Mutations in a minibinder designed against a bacterial four-helix bundle protein

The site on this bacterial four-helix bundle protein posed a problem of mixed chemistry: isoleucines and a phenylalanine lay among charged and polar side chains, so a binder had to cover nonpolar surface while accommodating the charges around it. All structures and outcomes below came from a structure prediction model, not from measurement, and may not reflect real binding.

Target sequence: MNKDSEFKGEPRIKDIRERIFAFAVRIVKLCQYLEKDTKVSKTLIIQLLKAGTSVGANLEEAQAGQSKPDFISKNAISLKEIRAADYWLRLILATNNFEEKVKSGIEELIGESSEIGKIIGSIIISAKKEV

Starting binder, 82 residues: MSFEEILEKAYELAKKIDEGDEDAAKELEEFAKEDPLAKKLIKFVADISEETGASAASVLSVLKGMFGDEGLKDLEKLIEKQ

Predicted complex (target, then binder):
Amino acid sequence: MNKDSEFKGEPRIKDIRERIFAFAVRIVKLCQYLEKDTKVSKTLIIQLLKAGTSVGANLEEAQAGQSKPDFISKNAISLKEIRAADYWLRLILATNNFEEKVKSGIEELIGESSEIGKIIGSIIISAKKEV
Amino acid sequence: MSFEEILEKAYELAKKIDEGDEDAAKELEEFAKEDPLAKKLIKFVADISEETGASAASVLSVLKGMFGDEGLKDLEKLIEKQ
């Protein structure tokens, strides 16, 4: 039915929203596993869940056509949440023993959160210099 | 060429470069020579990519997500000042 969009190969940039949503899905699945199958602190799991799922919501708000100061402020919130998720992941990994498959999955999430945080942080710094 | 078109072209080439397409790397170099705004965008992205270790495609994806469709004029202004 939508052959035109497939054949045109619409060249729009694959946005970070798909990437952040996939990250949030993985965070949710990890938190479900940690709660059910491990002795990880419920407080740590809740903190991770909140931070990891809030990144996408804050990024969507930043896209709302806001002024430049509002853009910096809202993306700073997204940066805060991705850095918090990164921290909670690393803390959970450091304070628990996991089977290699789970450990590797956590390490992949840390890599993702660290990369996204670095990129957002660098962009915000660049945006502030031009003000 | 509009800034939106510049951004889309840079992103598609960056994705191909990530996939190992050597022709895309040459095409990106030529694009930077053809359009002064494209040159500034590509340099801005390359600098962040080098600083963070992230791919150019990842940097461009995050830029688009942070500014959105309605923020493209603000992104253009940021790049022009580079």

Each candidate carried one mutation in the binder and was compared with the parent sequence, meaning the best design up to that point.

1. E51S shortened a helix 3 glutamate that only grazed target S122. No change in binding was predicted. The serine grazed the same residue, suggesting that the longer, charged side chain had contributed little. The parent sequence was kept.

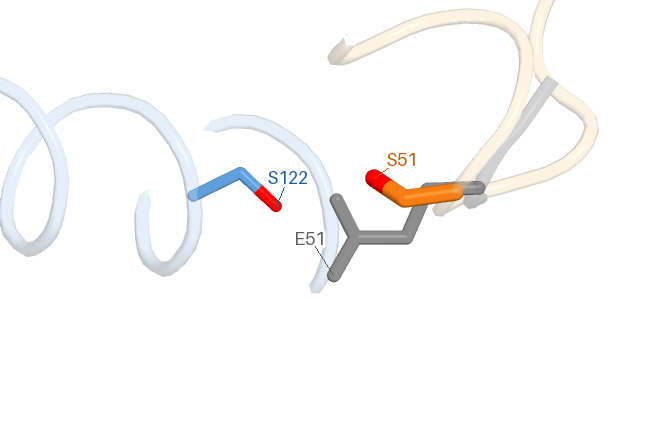
E51S beside target S122, with the old side chain in gray, the new one in orange and the target in blue. Only one of the repeated predictions is pictured each time, with dashes for its possible hydrogen bonds; the description keeps to bonds found in a majority of the models.

2. L78A trimmed a helix 5 leucine that rested against target E130. The modelled stability of the complex was essentially unchanged. The alanine met target A127 and the binder shifted: M66 exchanged target F71 and N75 for I16 and L59, F67 reached target I123, and S58 lost its hydrogen bond to target E115. Gains and losses may have cancelled, and the mutation was not adopted.

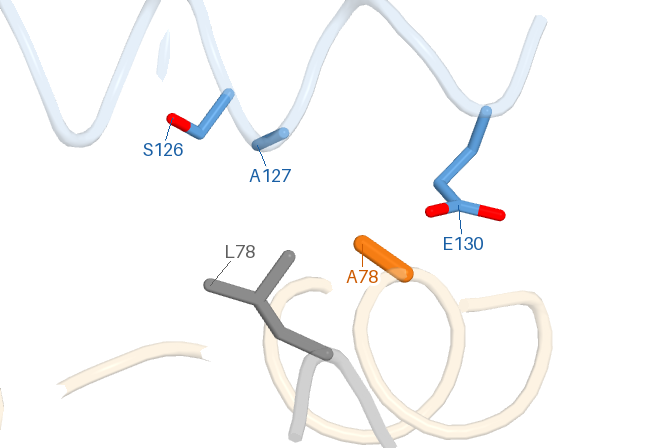
L78A with target S126, A127 and E130.

3. S58Y replaced a helix 4 serine that hydrogen-bonded to target E115. Introduced into the parent sequence, it produced a large loss in predicted binding and was discarded. The binder could no longer be placed reliably. Tyrosine kept a hydroxyl, but its ring probably needed more room than the position offered.

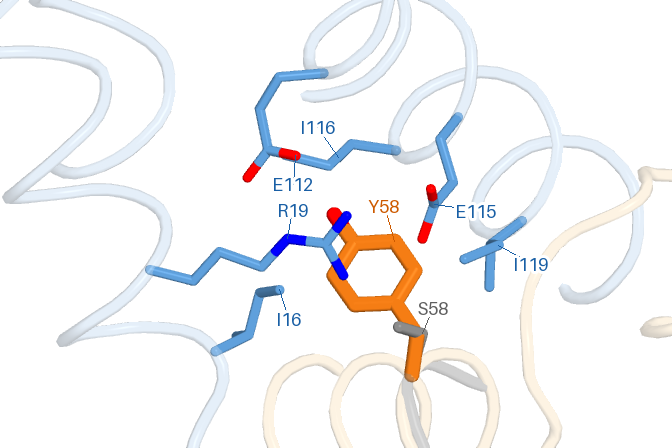
S58Y laid onto the parent pose, among target residues including I16, R19, E115 and I119.

4. F67W enlarged a helix 4 aromatic residue that lay against target F71. The candidate was predicted to bind about as well as its parent. Tryptophan kept that contact and added target I123, so the larger ring apparently fitted without bringing an advantage. F67 stayed.

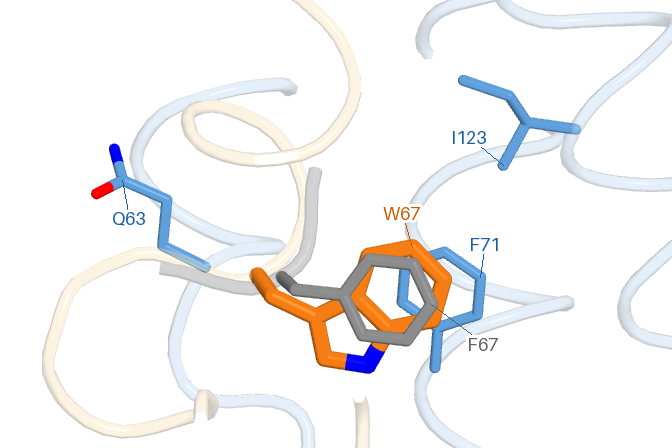
F67W with target Q63, F71 and I123.

5. I48S put a small polar residue in place of a helix 3 isoleucine that covered target S122 and I123. The mutation strongly destabilized the modelled complex and was dropped. No dependable binding arrangement emerged, most likely because serine could not supply the nonpolar bulk that had shielded target I123.

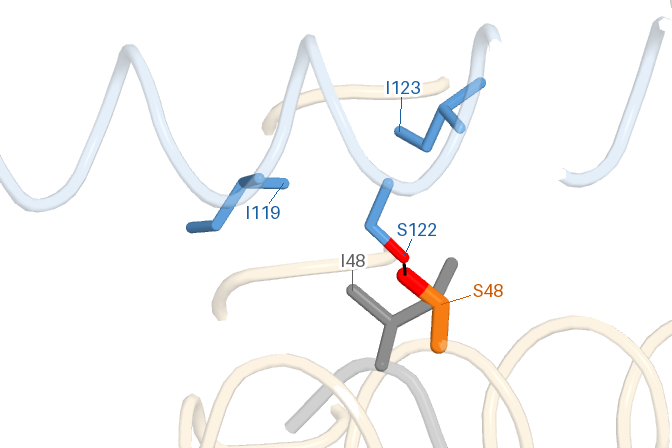
I48S with target I119, S122 and I123.

6. S58G removed the side chain that hydrogen-bonded to target E115. A loss in binding was computed, and the binder's position became uncertain. Glycine lacks the hydroxyl and tends to loosen helices. Together with S58Y, this suggested a need for a small side chain able to hydrogen-bond, and serine was retained.

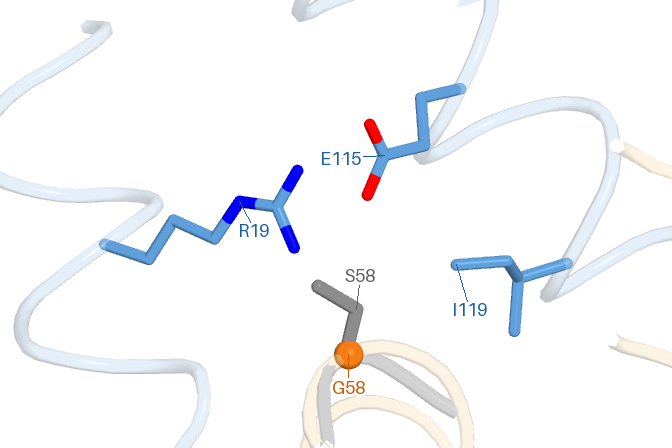
S58G laid onto the parent pose, with target R19, E115 and I119.

7. D69S removed a negative charge from a binder loop residue that had no persistent contact with the target. Predicted binding remained about the same. Serine likewise found no lasting partner, consistent with a peripheral position in this parent sequence, which was kept.

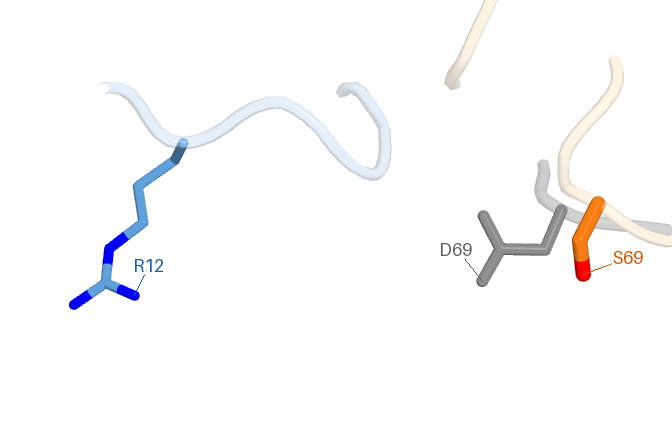
D69S near target R12.

8. A54D introduced a carboxylate at a loop alanine tucked against target E115 and I119. The complex was predicted to be far less stable, and no reliable pose was found. Aspartate would probably have faced both a like charge and a nonpolar side chain unable to replace its surrounding water. It was not carried forward.

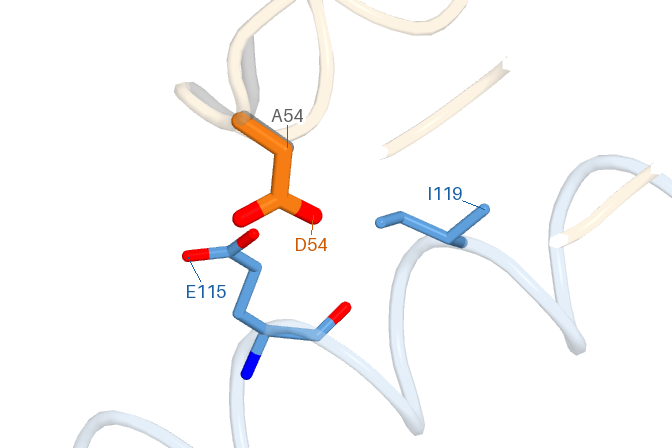
A54D laid onto the parent pose, with target E115 and I119.

9. A54P placed a rigid ring at the same alanine, against target E115 and I119. It produced a loss in predicted binding, again without a well-defined pose. Since proline is uncharged, repulsion could not explain both results; the loop probably also needed alanine's small size or its backbone geometry. A54 stayed.

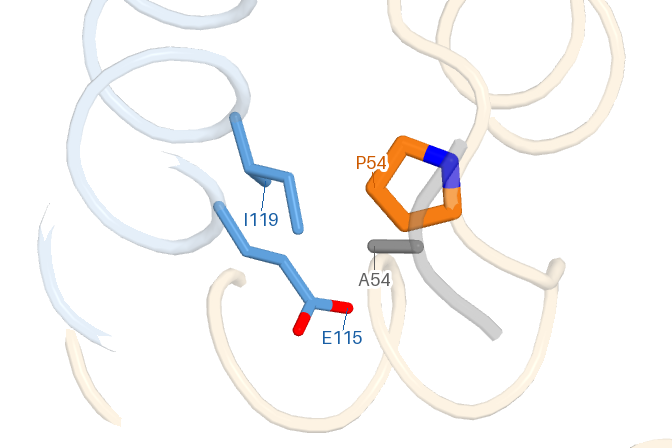
A54P with target E115 and I119.

10. M66E exchanged a helix 4 methionine, nestled among target F71, N75, I120 and I123, for a charged residue of similar length. The candidate was a much worse predicted binder and was set aside. Its placement on the target was unresolved, plausibly because burying a carboxylate in this largely nonpolar pocket was too costly.

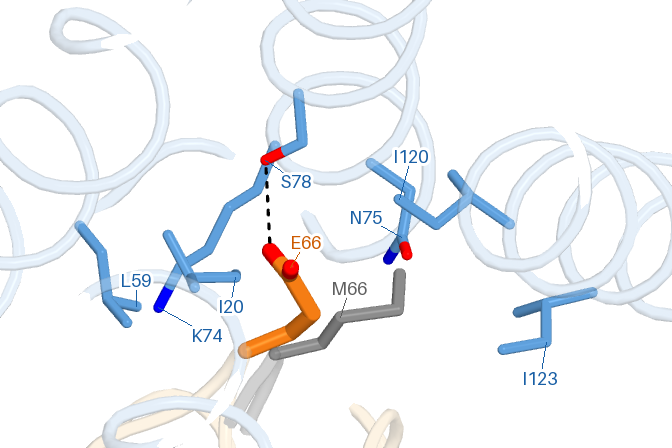
M66E among target residues including L59, N75, I120 and I123.

11. K64D reversed the charge of a helix 4 lysine that leaned on target I13. The mutation stabilized the modelled complex, and this candidate became the parent sequence. The aspartate made no persistent contact with the target, so contacts did not explain the gain. Replacing a positive charge with a negative one near target R12 may have helped.

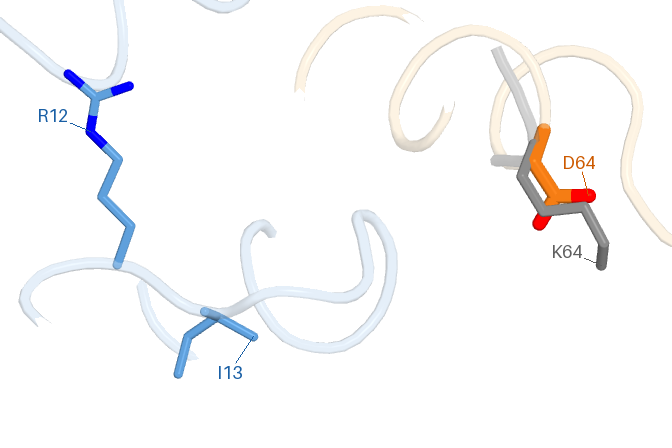
K64D with target R12 and I13.

12. K81R altered a helix 5 lysine that lay against target E130 and formed a salt bridge with it. In the new parent sequence, it produced no net change in predicted binding. Arginine kept the charge but held no lasting contact, which suggested that this salt bridge counted for little. K81 was retained.

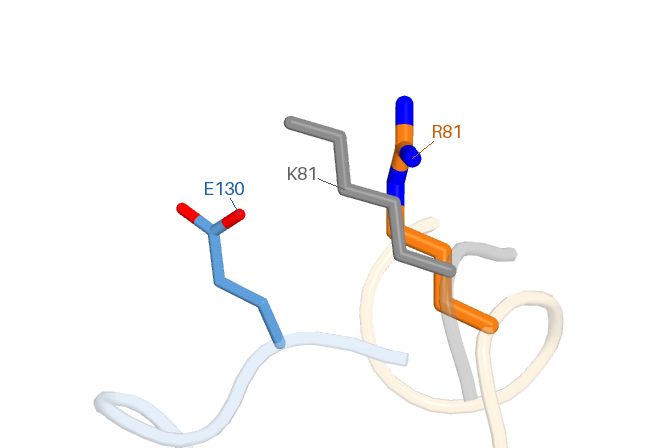
K81R with target E130.

13. E8L substituted a nonpolar side chain for a helix 1 glutamate that had no regular partner on the target. The result was a better predicted binder, which became the parent sequence. Leucine only brushed target I13. So slight a contact hardly accounted for the gain, although a nonpolar neighbour may have suited that isoleucine better than a charged one.

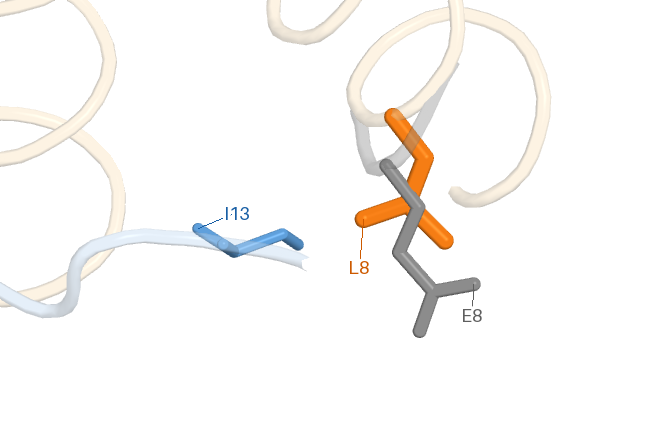
E8L beside target I13.

14. L63I moved the branch point of a helix 4 leucine that rested on target I123. The mutation destabilized the modelled complex and was not kept. Isoleucine still touched target I123, but the binder shifted, with F67 also reaching that residue and D64 hydrogen-bonding to the backbone of target I13. The added contacts did not explain the loss; branching close to the backbone may have fitted this helix less well.

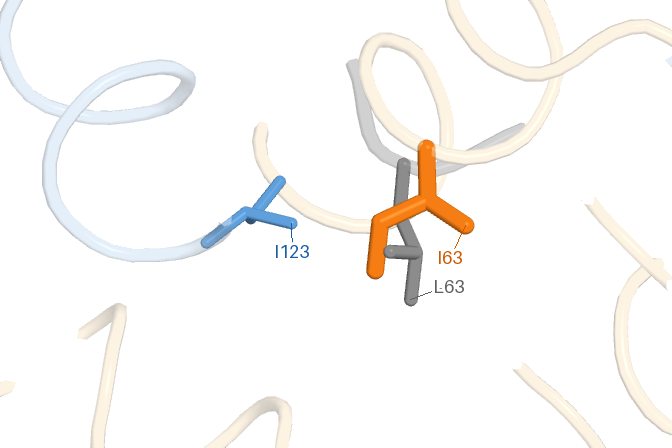
L63I against target I123.

15. M66E was tried in the parent sequence carrying E8L and K64D, where the methionine contacted target F71, N75, I120 and I123 and its backbone hydrogen-bonded to N75. It produced a loss in predicted binding, though this time a pose was obtained. Glutamate still touched target N75 and I120 and hydrogen-bonded to target S78, while binder Y11 gained packing and a hydrogen bond with target D15. These apparently could not offset the loss of target F71, I123 and the backbone bond, or the cost of burying a charge. M66 stayed.

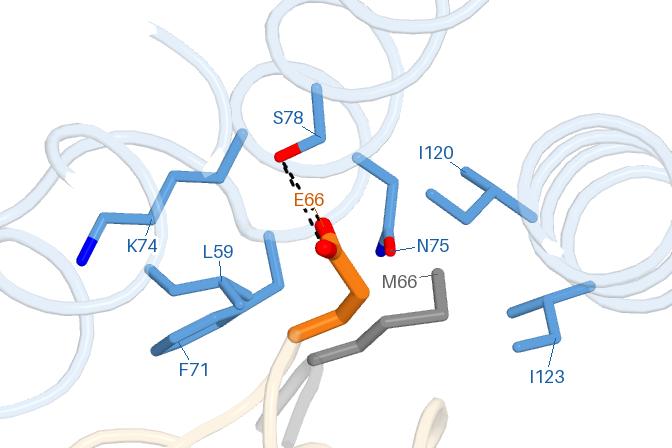
M66E among target residues including F71, N75, S78, I120 and I123.

16. L78F placed an aromatic ring at the helix 5 leucine, which in this parent sequence touched target A127. The candidate was predicted to bind better and became the parent sequence. Phenylalanine spanned target A127 and E130; elsewhere, F44 gained contact with target I123 and D69 with target P11. Since alanine had been tolerated earlier, leucine had probably contributed little, whereas the broader ring could cover more of the target helix.

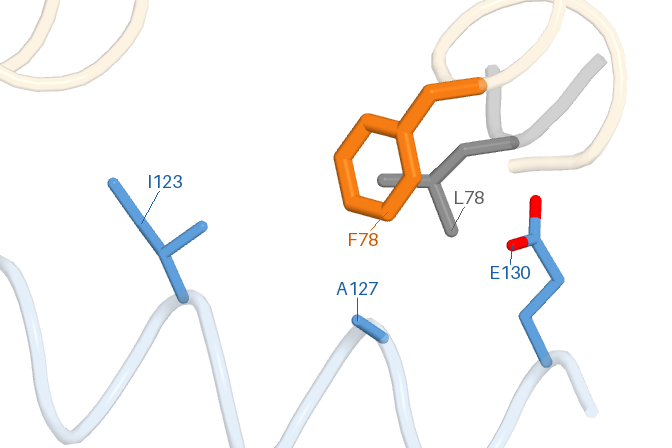
L78F with target I123, A127 and E130.

17. E4P replaced a helix 1 glutamate that lay against target R12. The complex was predicted to be less stable, and the parent sequence was kept. Proline instead met target F7 and E10. Binder L8 moved from target R12 to P11, D69 lost target P11, and the D64 backbone gained a hydrogen bond to target R12. Loss of the packing and negative charge beside that arginine was a plausible cause.

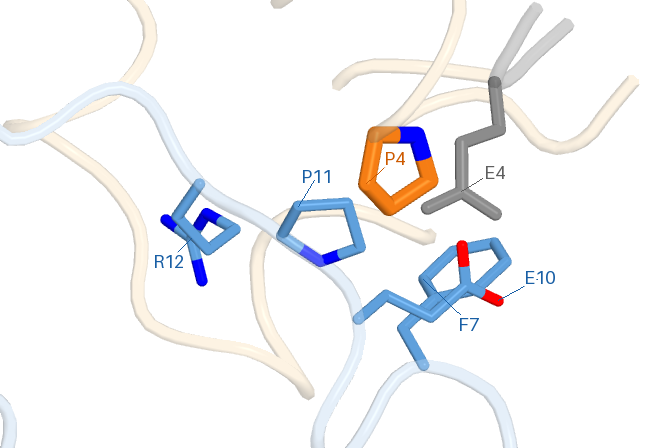
E4P with target F7, E10, P11 and R12.

The best design overall was candidate 16, which combined E8L, K64D and L78F. It was predicted to bind far better than the starting design, with a confidently modelled interface.

Final binder sequence: MSFEEILLKAYELAKKIDEGDEDAAKELEEFAKEDPLAKKLIKFVADISEETGASAASVLSVLDGMFGDEGLKDLEKFIEKQ

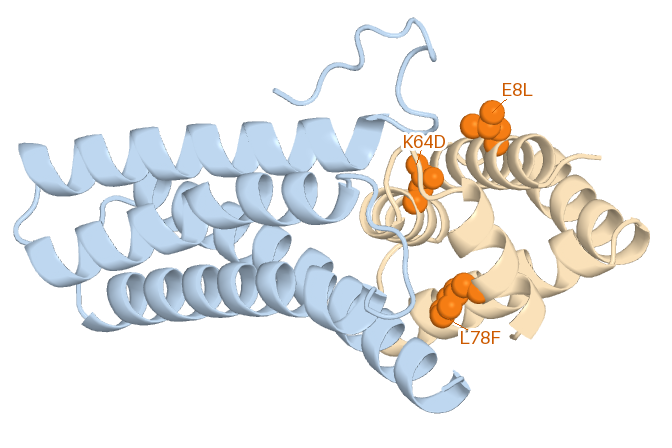
The final complex, with the target in pale blue, the binder in pale orange and the side chains that differ from the start as orange spheres.

The predictions favored a nonpolar centre, in which binder I48 and L63 covered target I123 and M66 filled the pocket formed by target F71, N75, I120 and I123. Binder F44, V59, V62 and F67 extended this surface in the final model, although of these only F67 was varied. Beside target E115 and I119, small residues were preferred: alanine at binder position 54 and a hydrogen-bonding serine at 58.

All the predicted gains came at the edges. Near the target loop bearing R12 and I13, the models favored leucine at binder position 8 and aspartate at 64; in the final complex, L8 rested on target R12 and D64 formed a salt bridge with it. Over target A127 and E130, they favored an aromatic ring at binder position 78. Positions 51, 67, 69 and 81 tolerated the single substitutions tried. The predictions argued against a small polar residue at 48, a carboxylate at 54 or 66, proline at 4 or 54, tyrosine or glycine at 58, and isoleucine at 63, even where a mutation added contacts elsewhere.